Mutating a nanobody against a bacterial thioesterase

The starting design was a 115-residue nanobody that sat on the beta strands and nearby loops of a bacterial thioesterase, making contact through CDR2 and CDR3.

Target sequence: MFNSKVTIKSLNKLRNNMVGHVGIEFLEVSEGFIKASMPVDERTTQPFGLLHGGASVVLAETLCSVGALLHIDQEDQVAVGQEINANHIKSVKNGLVYGEAKAIHMGKKTHVWETRIVDEENQLICISRMTVAIITKKK

Starting nanobody: QVQLQESGGGLVQAGGSLRLSCAVSGISVEDLSMYWYRQAPGKQRELVAIIHTFGKTHYADSAKGRFTISRDNTKNTVYLQMDNLKPEDTAVYYCNARRGWDEYWGQGTQVTVSS

Backbone model:
């Protein structure tokens, strides 16, 4: 089911939207795993100069949605975000953060993905879990 | 069994150069994201450089312009070329490898930069 023909280069070309606007860059993709970076700068900080918790959620949402999409039959199915939660552990002022998403469960109707977001020293800054609904397309 | 072994550390005068090596066994270096960290006495371990599975690199501000990370798939080895060394670069340097959520560390190699 995993689409092994996808490349990082191809994923990064399709960022003409919020993903690109906040500076997300895909770094790795494999079966059940996807990783990207996101800058901590004026695009992603809250008014006091710290990484916005919502920006972390944008990163997690992006990773889980793309990850799920790459593991379904895109001709017959769509992946739609159903629920996401996040716990913010550590603040970050600058540099890059890295999101690493792992499929916990990939069922016929739902996926559950877990994302860890870390700073440049690999310290946990956010842990997130997302449920993705897998919906059959109408004819 | 995955093992990482650093080498190439030593004593060098300020302004000099060293090349660190991280030899990988038990897995192809092509399947790993490879990291160099360093830790000076009394300080927190800090990132120096990254080379991702697809060859993209990242450098901490302290390393930009002076250090270069590279990978040789035929030797299954990752390098950190360190130029224009400063006393502030004195530390134990560690290589670190990750594949998905699996993480591996080397034992470290000492770099000492004298005035």
């Amino acid at each position: 089911m995993f689409n092994s023909k996808v490349t990082i280069k191809s994923l990064n070309k399709l960022r003409n939207n919020m993903v690109g606007h906040v500076g997300i860059e895909f770094l790795e993709v494999s079966e059940g795993f996807i990783k990207a970076s996101m800058p901590v700068d004026e695009r992603t900080t809250q008014p006091f100069g710290l990484l916005h918790g919502g920006a972390s959620v944008v990163l997690a949402e992006t990773l889980c949605s793309v990850g799920a999409l790459l593991h379904i039959d895109q001709e017959d199915q769509v992946a739609v975000g159903q629920e996401i939660n996040a716990n913010h552990i550590k603040s970050v002022k600058n540099g890059l953060v890295y999101g690493e998403a792992k499929a916990i469960h990939m069922g016929k109707k739902t996926h559950v993905w877990e994302t860890r977001i870390v700073d440049e020293e690999n310290q946990l800054i956010c842990i997130s879990r997302m449920t993705v609904a897998i919906i059959t397309k109408k004819k | 069994q995955v093992q990482l072994q650093e080498s190439g550390g030593g004593l060098v005068q300020a302004g000099g150069s060293l090349r660190l090596s991280c030899a990988v066994s038990g897995i192809s270096v092509e399947d790993l994201s490879m990291y160099w960290y360093r830790q000076a006495p009394g300080k927190q371990r800090e990132l120096v450089a990254i080379i991702h599975t697809f060859g993209k690199t990242h450098y901490a501000d302290s390393a930009k312009g002076r250090f270069t990370i590279s990978r040789d798939n035929t030797k299954n080895t990752v390098y950190l070329q360190m130029d224009n060394l400063k006393p502030e670069d004195t530390a134990v340097y560690y290589c670190n490898a990750r594949r998905g959520w699996d993480e591996y560390w080397g034992q470290g190699t000492q770099v000492t930069v004298s005035s």

Numbering is sequential along each chain, not by an antibody scheme. In CDR2, His52 lay against target Tyr98, Thr53 hydrogen-bonded to target Glu28, Phe54 rested on target Leu27, and His58 met target Glu120. In CDR3, Arg98 formed a salt bridge with target Glu100 and a hydrogen bond to target Asn122, while Trp101 covered target Phe33, Lys102, Glu114 and Arg116. All structures and effects here came from predicting and comparing complexes, not from measurement. Each round mutated the best nanobody so far, called the baseline.

Round 1. In this model, H52Y appeared to leave the binder worse at binding the target. His52 had leaned on target Tyr98, and the tyrosine variant could not be placed reliably. The larger ring may have been hard to accommodate there. The starting design remained the baseline.

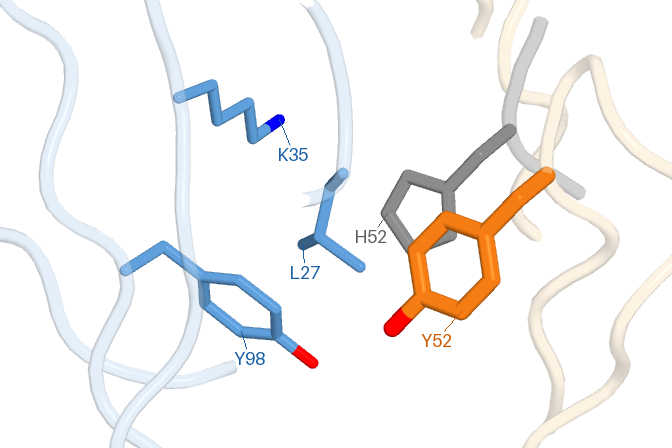
H52Y is shown near target Leu27, Lys35 and Tyr98, with the old side chain gray, the new one orange and target residues blue. Dashes in these pictures mark polar contacts in a single prediction; some don't hold up in repeat predictions, and the text doesn't count them.

Round 2. Computationally, the binder carrying G100H bound favorably compared with the baseline. Gly100 in CDR3 had only grazed target Phe33, whereas histidine packed against that ring and hydrogen-bonded to target Glu28. A side chain that is both aromatic and polar probably suited this pair of neighbors. G100H was carried forward.

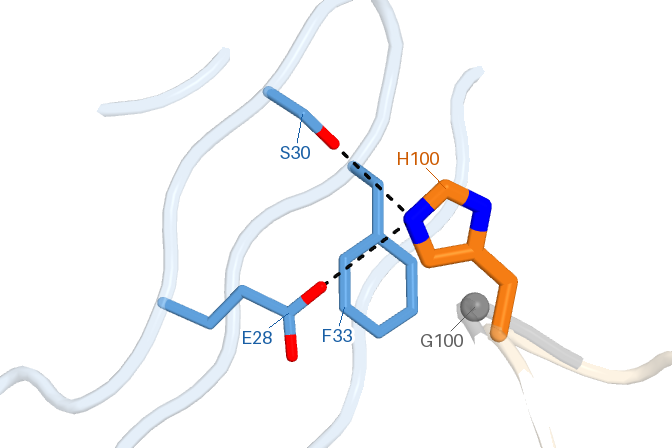
G100H is shown with target Glu28, Ser30 and Phe33.

Round 3. When introduced together, T53I, F54W, K56F and R98L greatly impaired predicted binding. No dependable pose emerged. Leucine could not reproduce Arg98's bonds to target Glu100 and Asn122, and CDR2 became greasier beside target Glu25 and Glu28. Either could have hurt, and none of the four was kept.

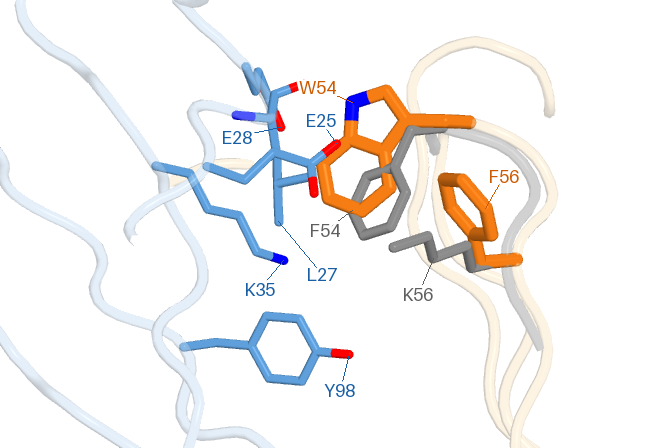
F54W and K56F are laid onto the earlier pose near target Glu25, Leu27 and Glu28.

Round 4. Carrying F54Y, K56P, H58D and W101F, the binder was expected to attach far less firmly. Its placement was uncertain. Phenylalanine lacks the ring NH available to Trp101, which in this baseline hydrogen-bonded to target Glu100. Asp58 would also bring a negative charge toward target Glu120, and proline could distort CDR2, so there were several suspects.

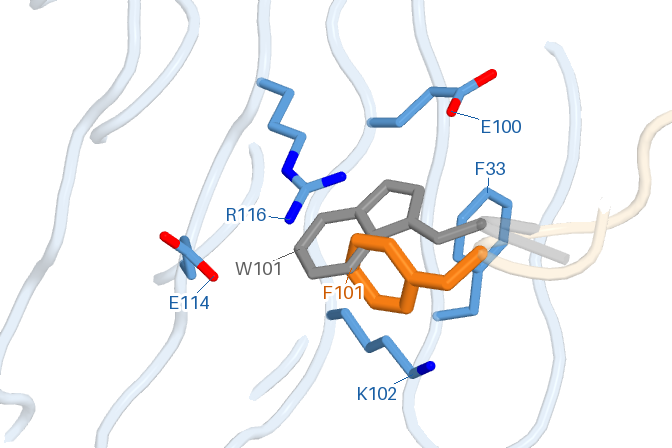
W101F is laid onto the earlier pose near target Glu100, Lys102, Glu114 and Arg116.

Round 5. S33R appeared to leave the modelled binder far worse at binding. Ser33 in CDR1 had just brushed target Lys35. The variant had no trustworthy pose, but a long, positive side chain next to that lysine could plausibly cause both crowding and repulsion.

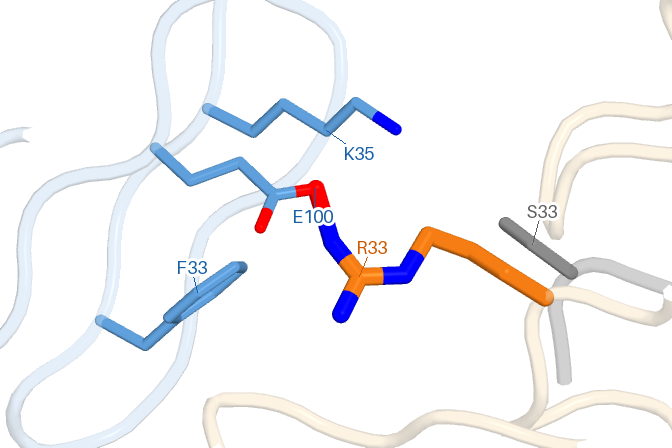
S33R is shown with target Phe33, Lys35 and Glu100.

Round 6. With Y35N, T53I, F54Y and W101F, computed binding compared very unfavorably with the baseline. Tyr35 had rested against target Asn122, Phe54 against target Leu27, and Trp101 across several charged target side chains. All three aromatic contacts were altered at once, and without a reliable pose the loss could not be apportioned.

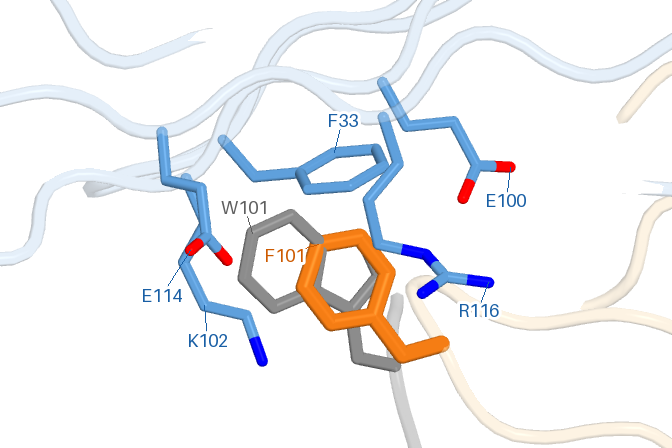
W101F is shown with target Glu100, Lys102, Glu114 and Arg116.

Round 7. Introduced into this binder, H58R impaired predicted binding. His58 had sat against target Glu120, so arginine looked like a natural charge partner, yet the variant found no convincing position on the target. The contacts did not explain this result.

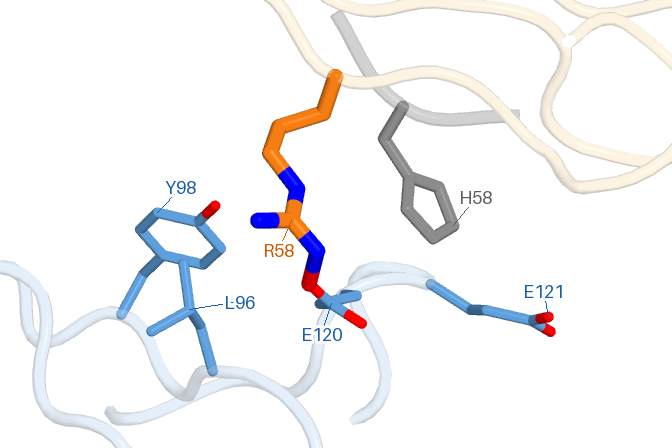
H58R is shown with target Leu96, Tyr98, Glu120 and Glu121.

Round 8. Carrying E103S, the binder was predicted to attach less firmly. Glu103 in CDR3 had made no consistent contact with the target, and the variant's pose was unresolved. Any effect may have been indirect, perhaps through the shape of the loop.

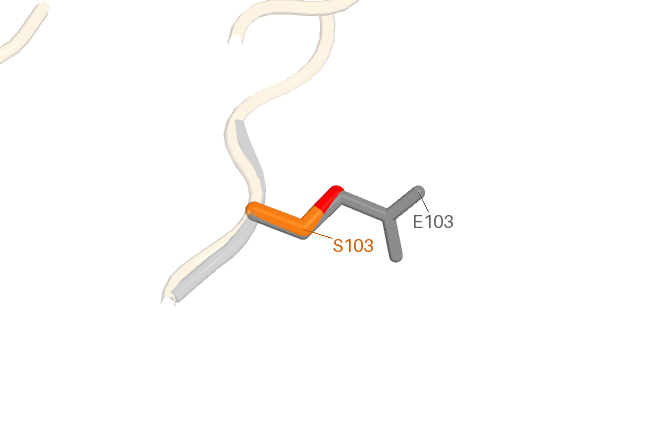
E103S is laid onto the earlier pose, with no target residue close enough to draw.

Round 9. In this model, R98D left the binder far worse at binding. Arg98 had paired with target Glu100 and hydrogen-bonded to target Asn122. The variant could not be placed with confidence, but reversing the charge presumably turned attraction to that glutamate into repulsion, while also shortening the side chain's reach.

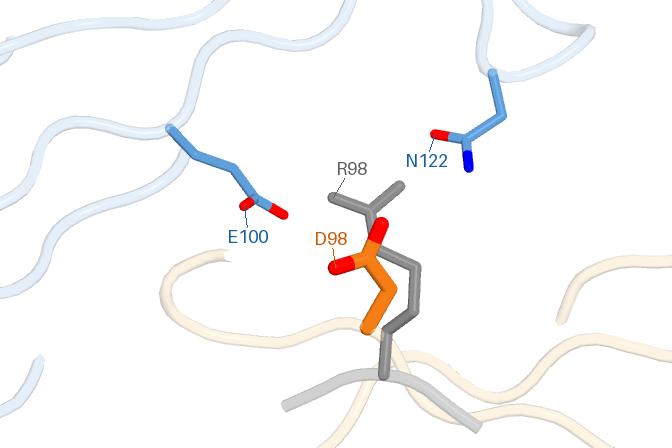
R98D is shown with target Glu100 and Asn122.

Round 10. Computationally, the binder carrying Y35D, F54L, R98Q and W101L bound much less favorably than the baseline. It had no settled pose. Three aromatic rings disappeared along with the positive charge facing target Glu100, so packing and charge pairing probably suffered together.

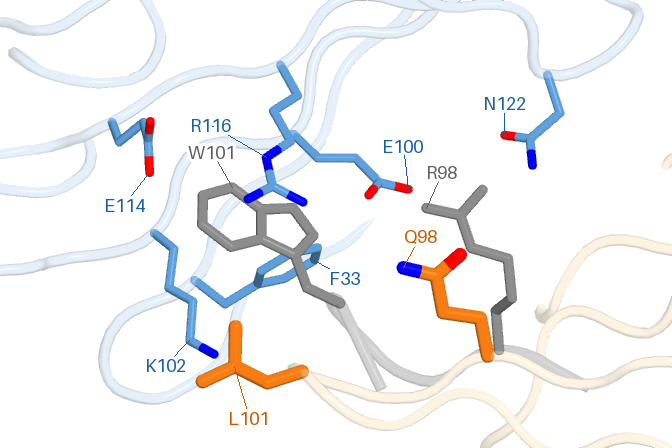
W101L and R98Q are laid onto the earlier pose near target Glu100, Lys102, Arg116 and Asn122.

Round 11. F54R, introduced alone, greatly impaired modelled binding. Phe54 had made a hydrophobic contact with target Leu27, and where the arginine would sit was unclear. A bulky, charged group was likely a poor partner for that leucine.

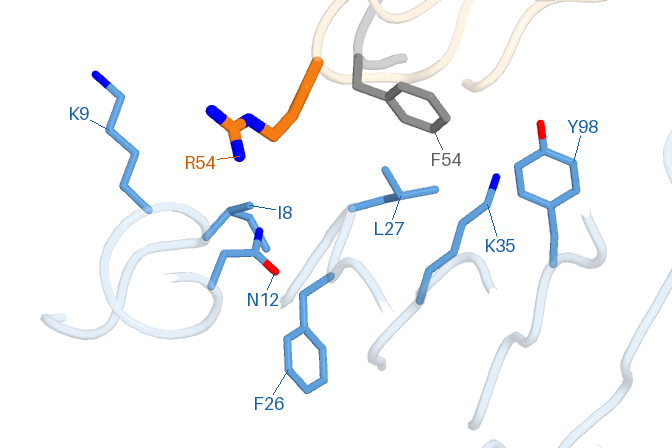
F54R is shown with target Phe26, Leu27, Lys35 and Tyr98.

Round 12. Carrying Y35N, R98T, H100K and W101R, the binder was expected to hold on less firmly. Asn35 hydrogen-bonded to target Asn122, where tyrosine had packed. Lys100 stayed against target Phe33, with a hydrogen bond to target Ser30 instead of Glu28. However, Thr98 made no steady contact, and Arg101 kept only target Lys102 out of tryptophan's partners. The new polar contacts apparently did not repay these losses, so the G100H design remained the baseline.

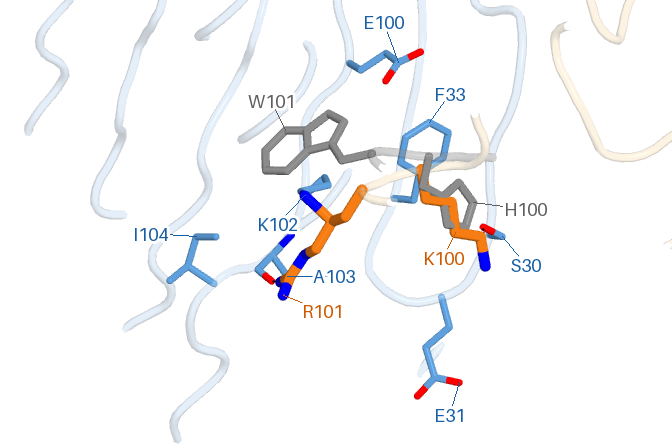
W101R and H100K are shown with target Ser30, Phe33, Glu100 and Lys102.

Round 13. In this model, L32A, F54G, H58R and E103S appeared to leave the binder far better at binding. Where His58 had simply touched target Glu120, Arg58 formed a salt bridge with it and lay against target Leu96. Gly54 kept little of phenylalanine's contact with target Leu27, but binder His52 now packed there. Ser103 skimmed target Asn122, and position 32 had no stable contact before or after. The framework joined in too: Tyr37 hydrogen-bonded to the backbone of target Glu120, and the Leu47 backbone to target Glu121, although Arg98 lost its hydrogen bond to target Asn122.

Since H58R and E103S had each hurt alone, the gain evidently depended on context. Trimming positions 32 and 54 may have let the nanobody settle differently, but no variant isolated that effect. All four mutations joined G100H in the baseline.

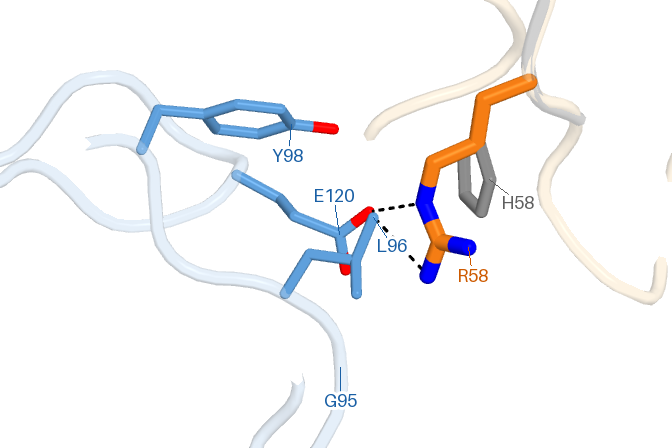
H58R is shown near target Leu96, Tyr98 and Glu120, with the old binder laid onto the new pose.

Round 14. With S28T, H52F, R58H and H100G, the binder compared very poorly with the new baseline in computed binding. No clear pose remained. The reversions removed the arginine that paired with target Glu120 and the histidine that now lay on target Phe33 and Lys102. His52 also lost its polar ring, while Ser28 had had no steady contact to lose. The individual effects could not be separated.

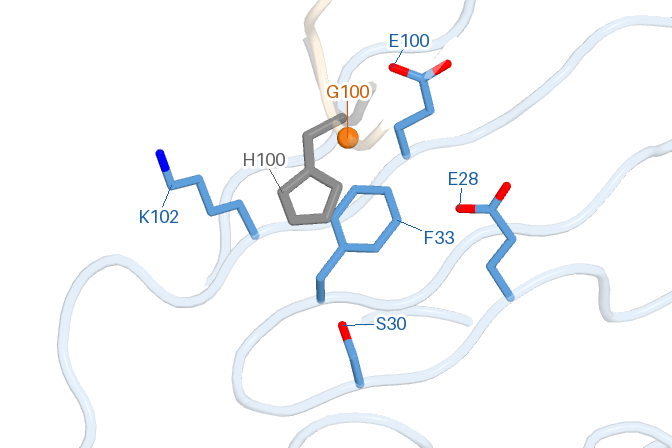
H100G is shown with target Glu28, Phe33 and Lys102.

Round 15. When introduced into this baseline, Y35L severely impaired predicted binding. Tyr35 had made only glancing contact with target Lys35, Glu120 and Asn122, and the variant could not be positioned reliably. Such light contacts hardly explained the size of the loss, though the ring may have supported neighboring binder residues.

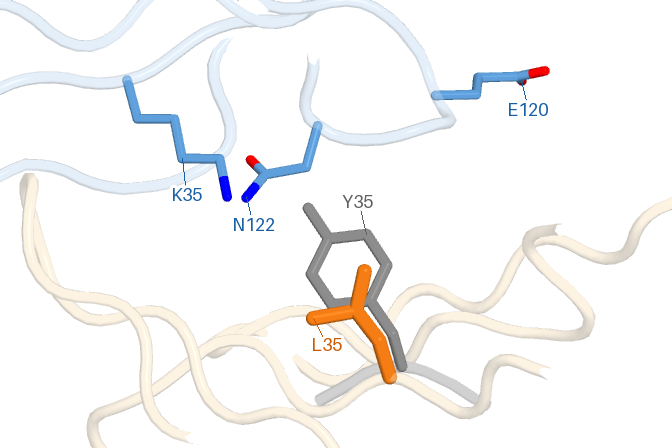
Y35L is shown with target Lys35, Glu120 and Asn122.

Round 16. Carrying S33Q, H52Y, R58I and W101A, the binder was predicted to attach much more loosely. Its pose was uncertain. Ser33 had by now gained a hydrogen bond to target Lys35, which a longer side chain might disturb. Isoleucine could not form the salt bridge to target Glu120, alanine could not cover tryptophan's patch, and H52Y had already hurt the starting design.

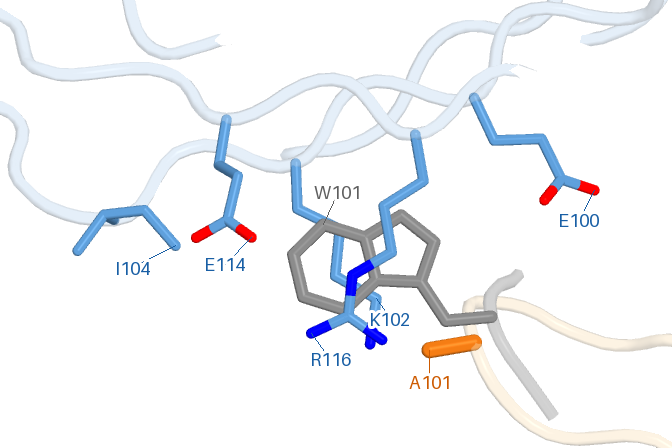
W101A is laid onto the earlier pose near target Glu100, Lys102, Glu114 and Arg116.

Round 17. In this model, E30D appeared to leave the binder no better or worse at binding. Neither acid held a steady target contact from this CDR1 position, so shortening the side chain while keeping its charge probably changed little. It was not kept.

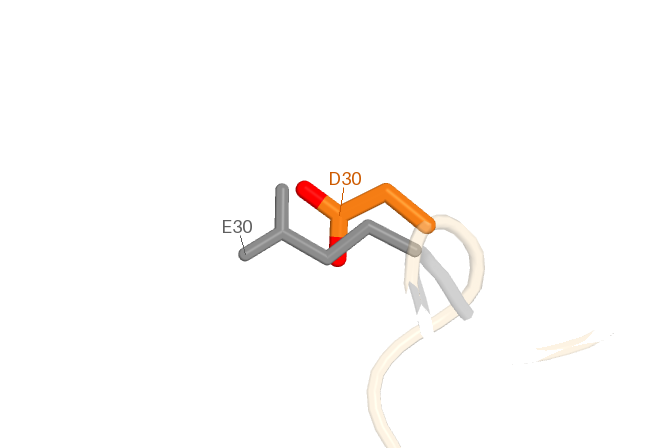
E30D is shown with no target residue close enough to draw.

The best design overall came from round 13 and carried L32A, F54G, H58R, G100H and E103S. It was predicted to bind far better than the start, with moderate confidence in the modelled interface.

Final nanobody: QVQLQESGGGLVQAGGSLRLSCAVSGISVEDASMYWYRQAPGKQRELVAIIHTGGKTRYADSAKGRFTISRDNTKNTVYLQMDNLKPEDTAVYYCNARRHWDSYWGQGTQVTVSS

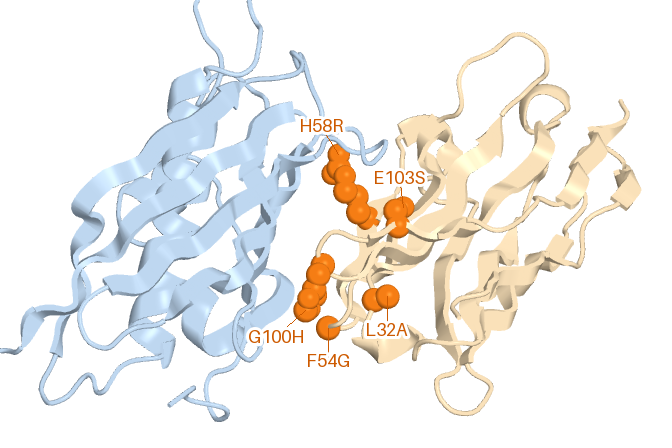
The final complex is shown with the target pale blue, the binder pale orange and side chains that differ from the start as orange spheres.

The predictions favored positive side chains opposite the target's glutamates: binder Arg98 at Glu100, Lys56 at Glu25 and Arg58 at Glu120, the last only alongside its companion mutations. They also favored rings with hydrogen-bonding ability over the strands. Trp101 covered target Lys102, Glu114 and Arg116 and bonded to the target's Glu100 backbone, His100 lay on target Phe33 and Lys102, and His52 spanned target Leu27 and Tyr98. Around these, the best design had a small, polar Ser33 facing target Lys35, retained Tyr35, and engaged the target's Glu120 to Asn122 loop through Tyr37, Leu47 and Asn96. Position 54 needed no ring in that setting.

The predictions disfavored an acid at binder position 98, arginine at 33 or 54, tyrosine at 52 and leucine at 35. Every variant replacing Trp101 also fared worse, though always with other mutations present, so they leaned toward leaving that tryptophan alone.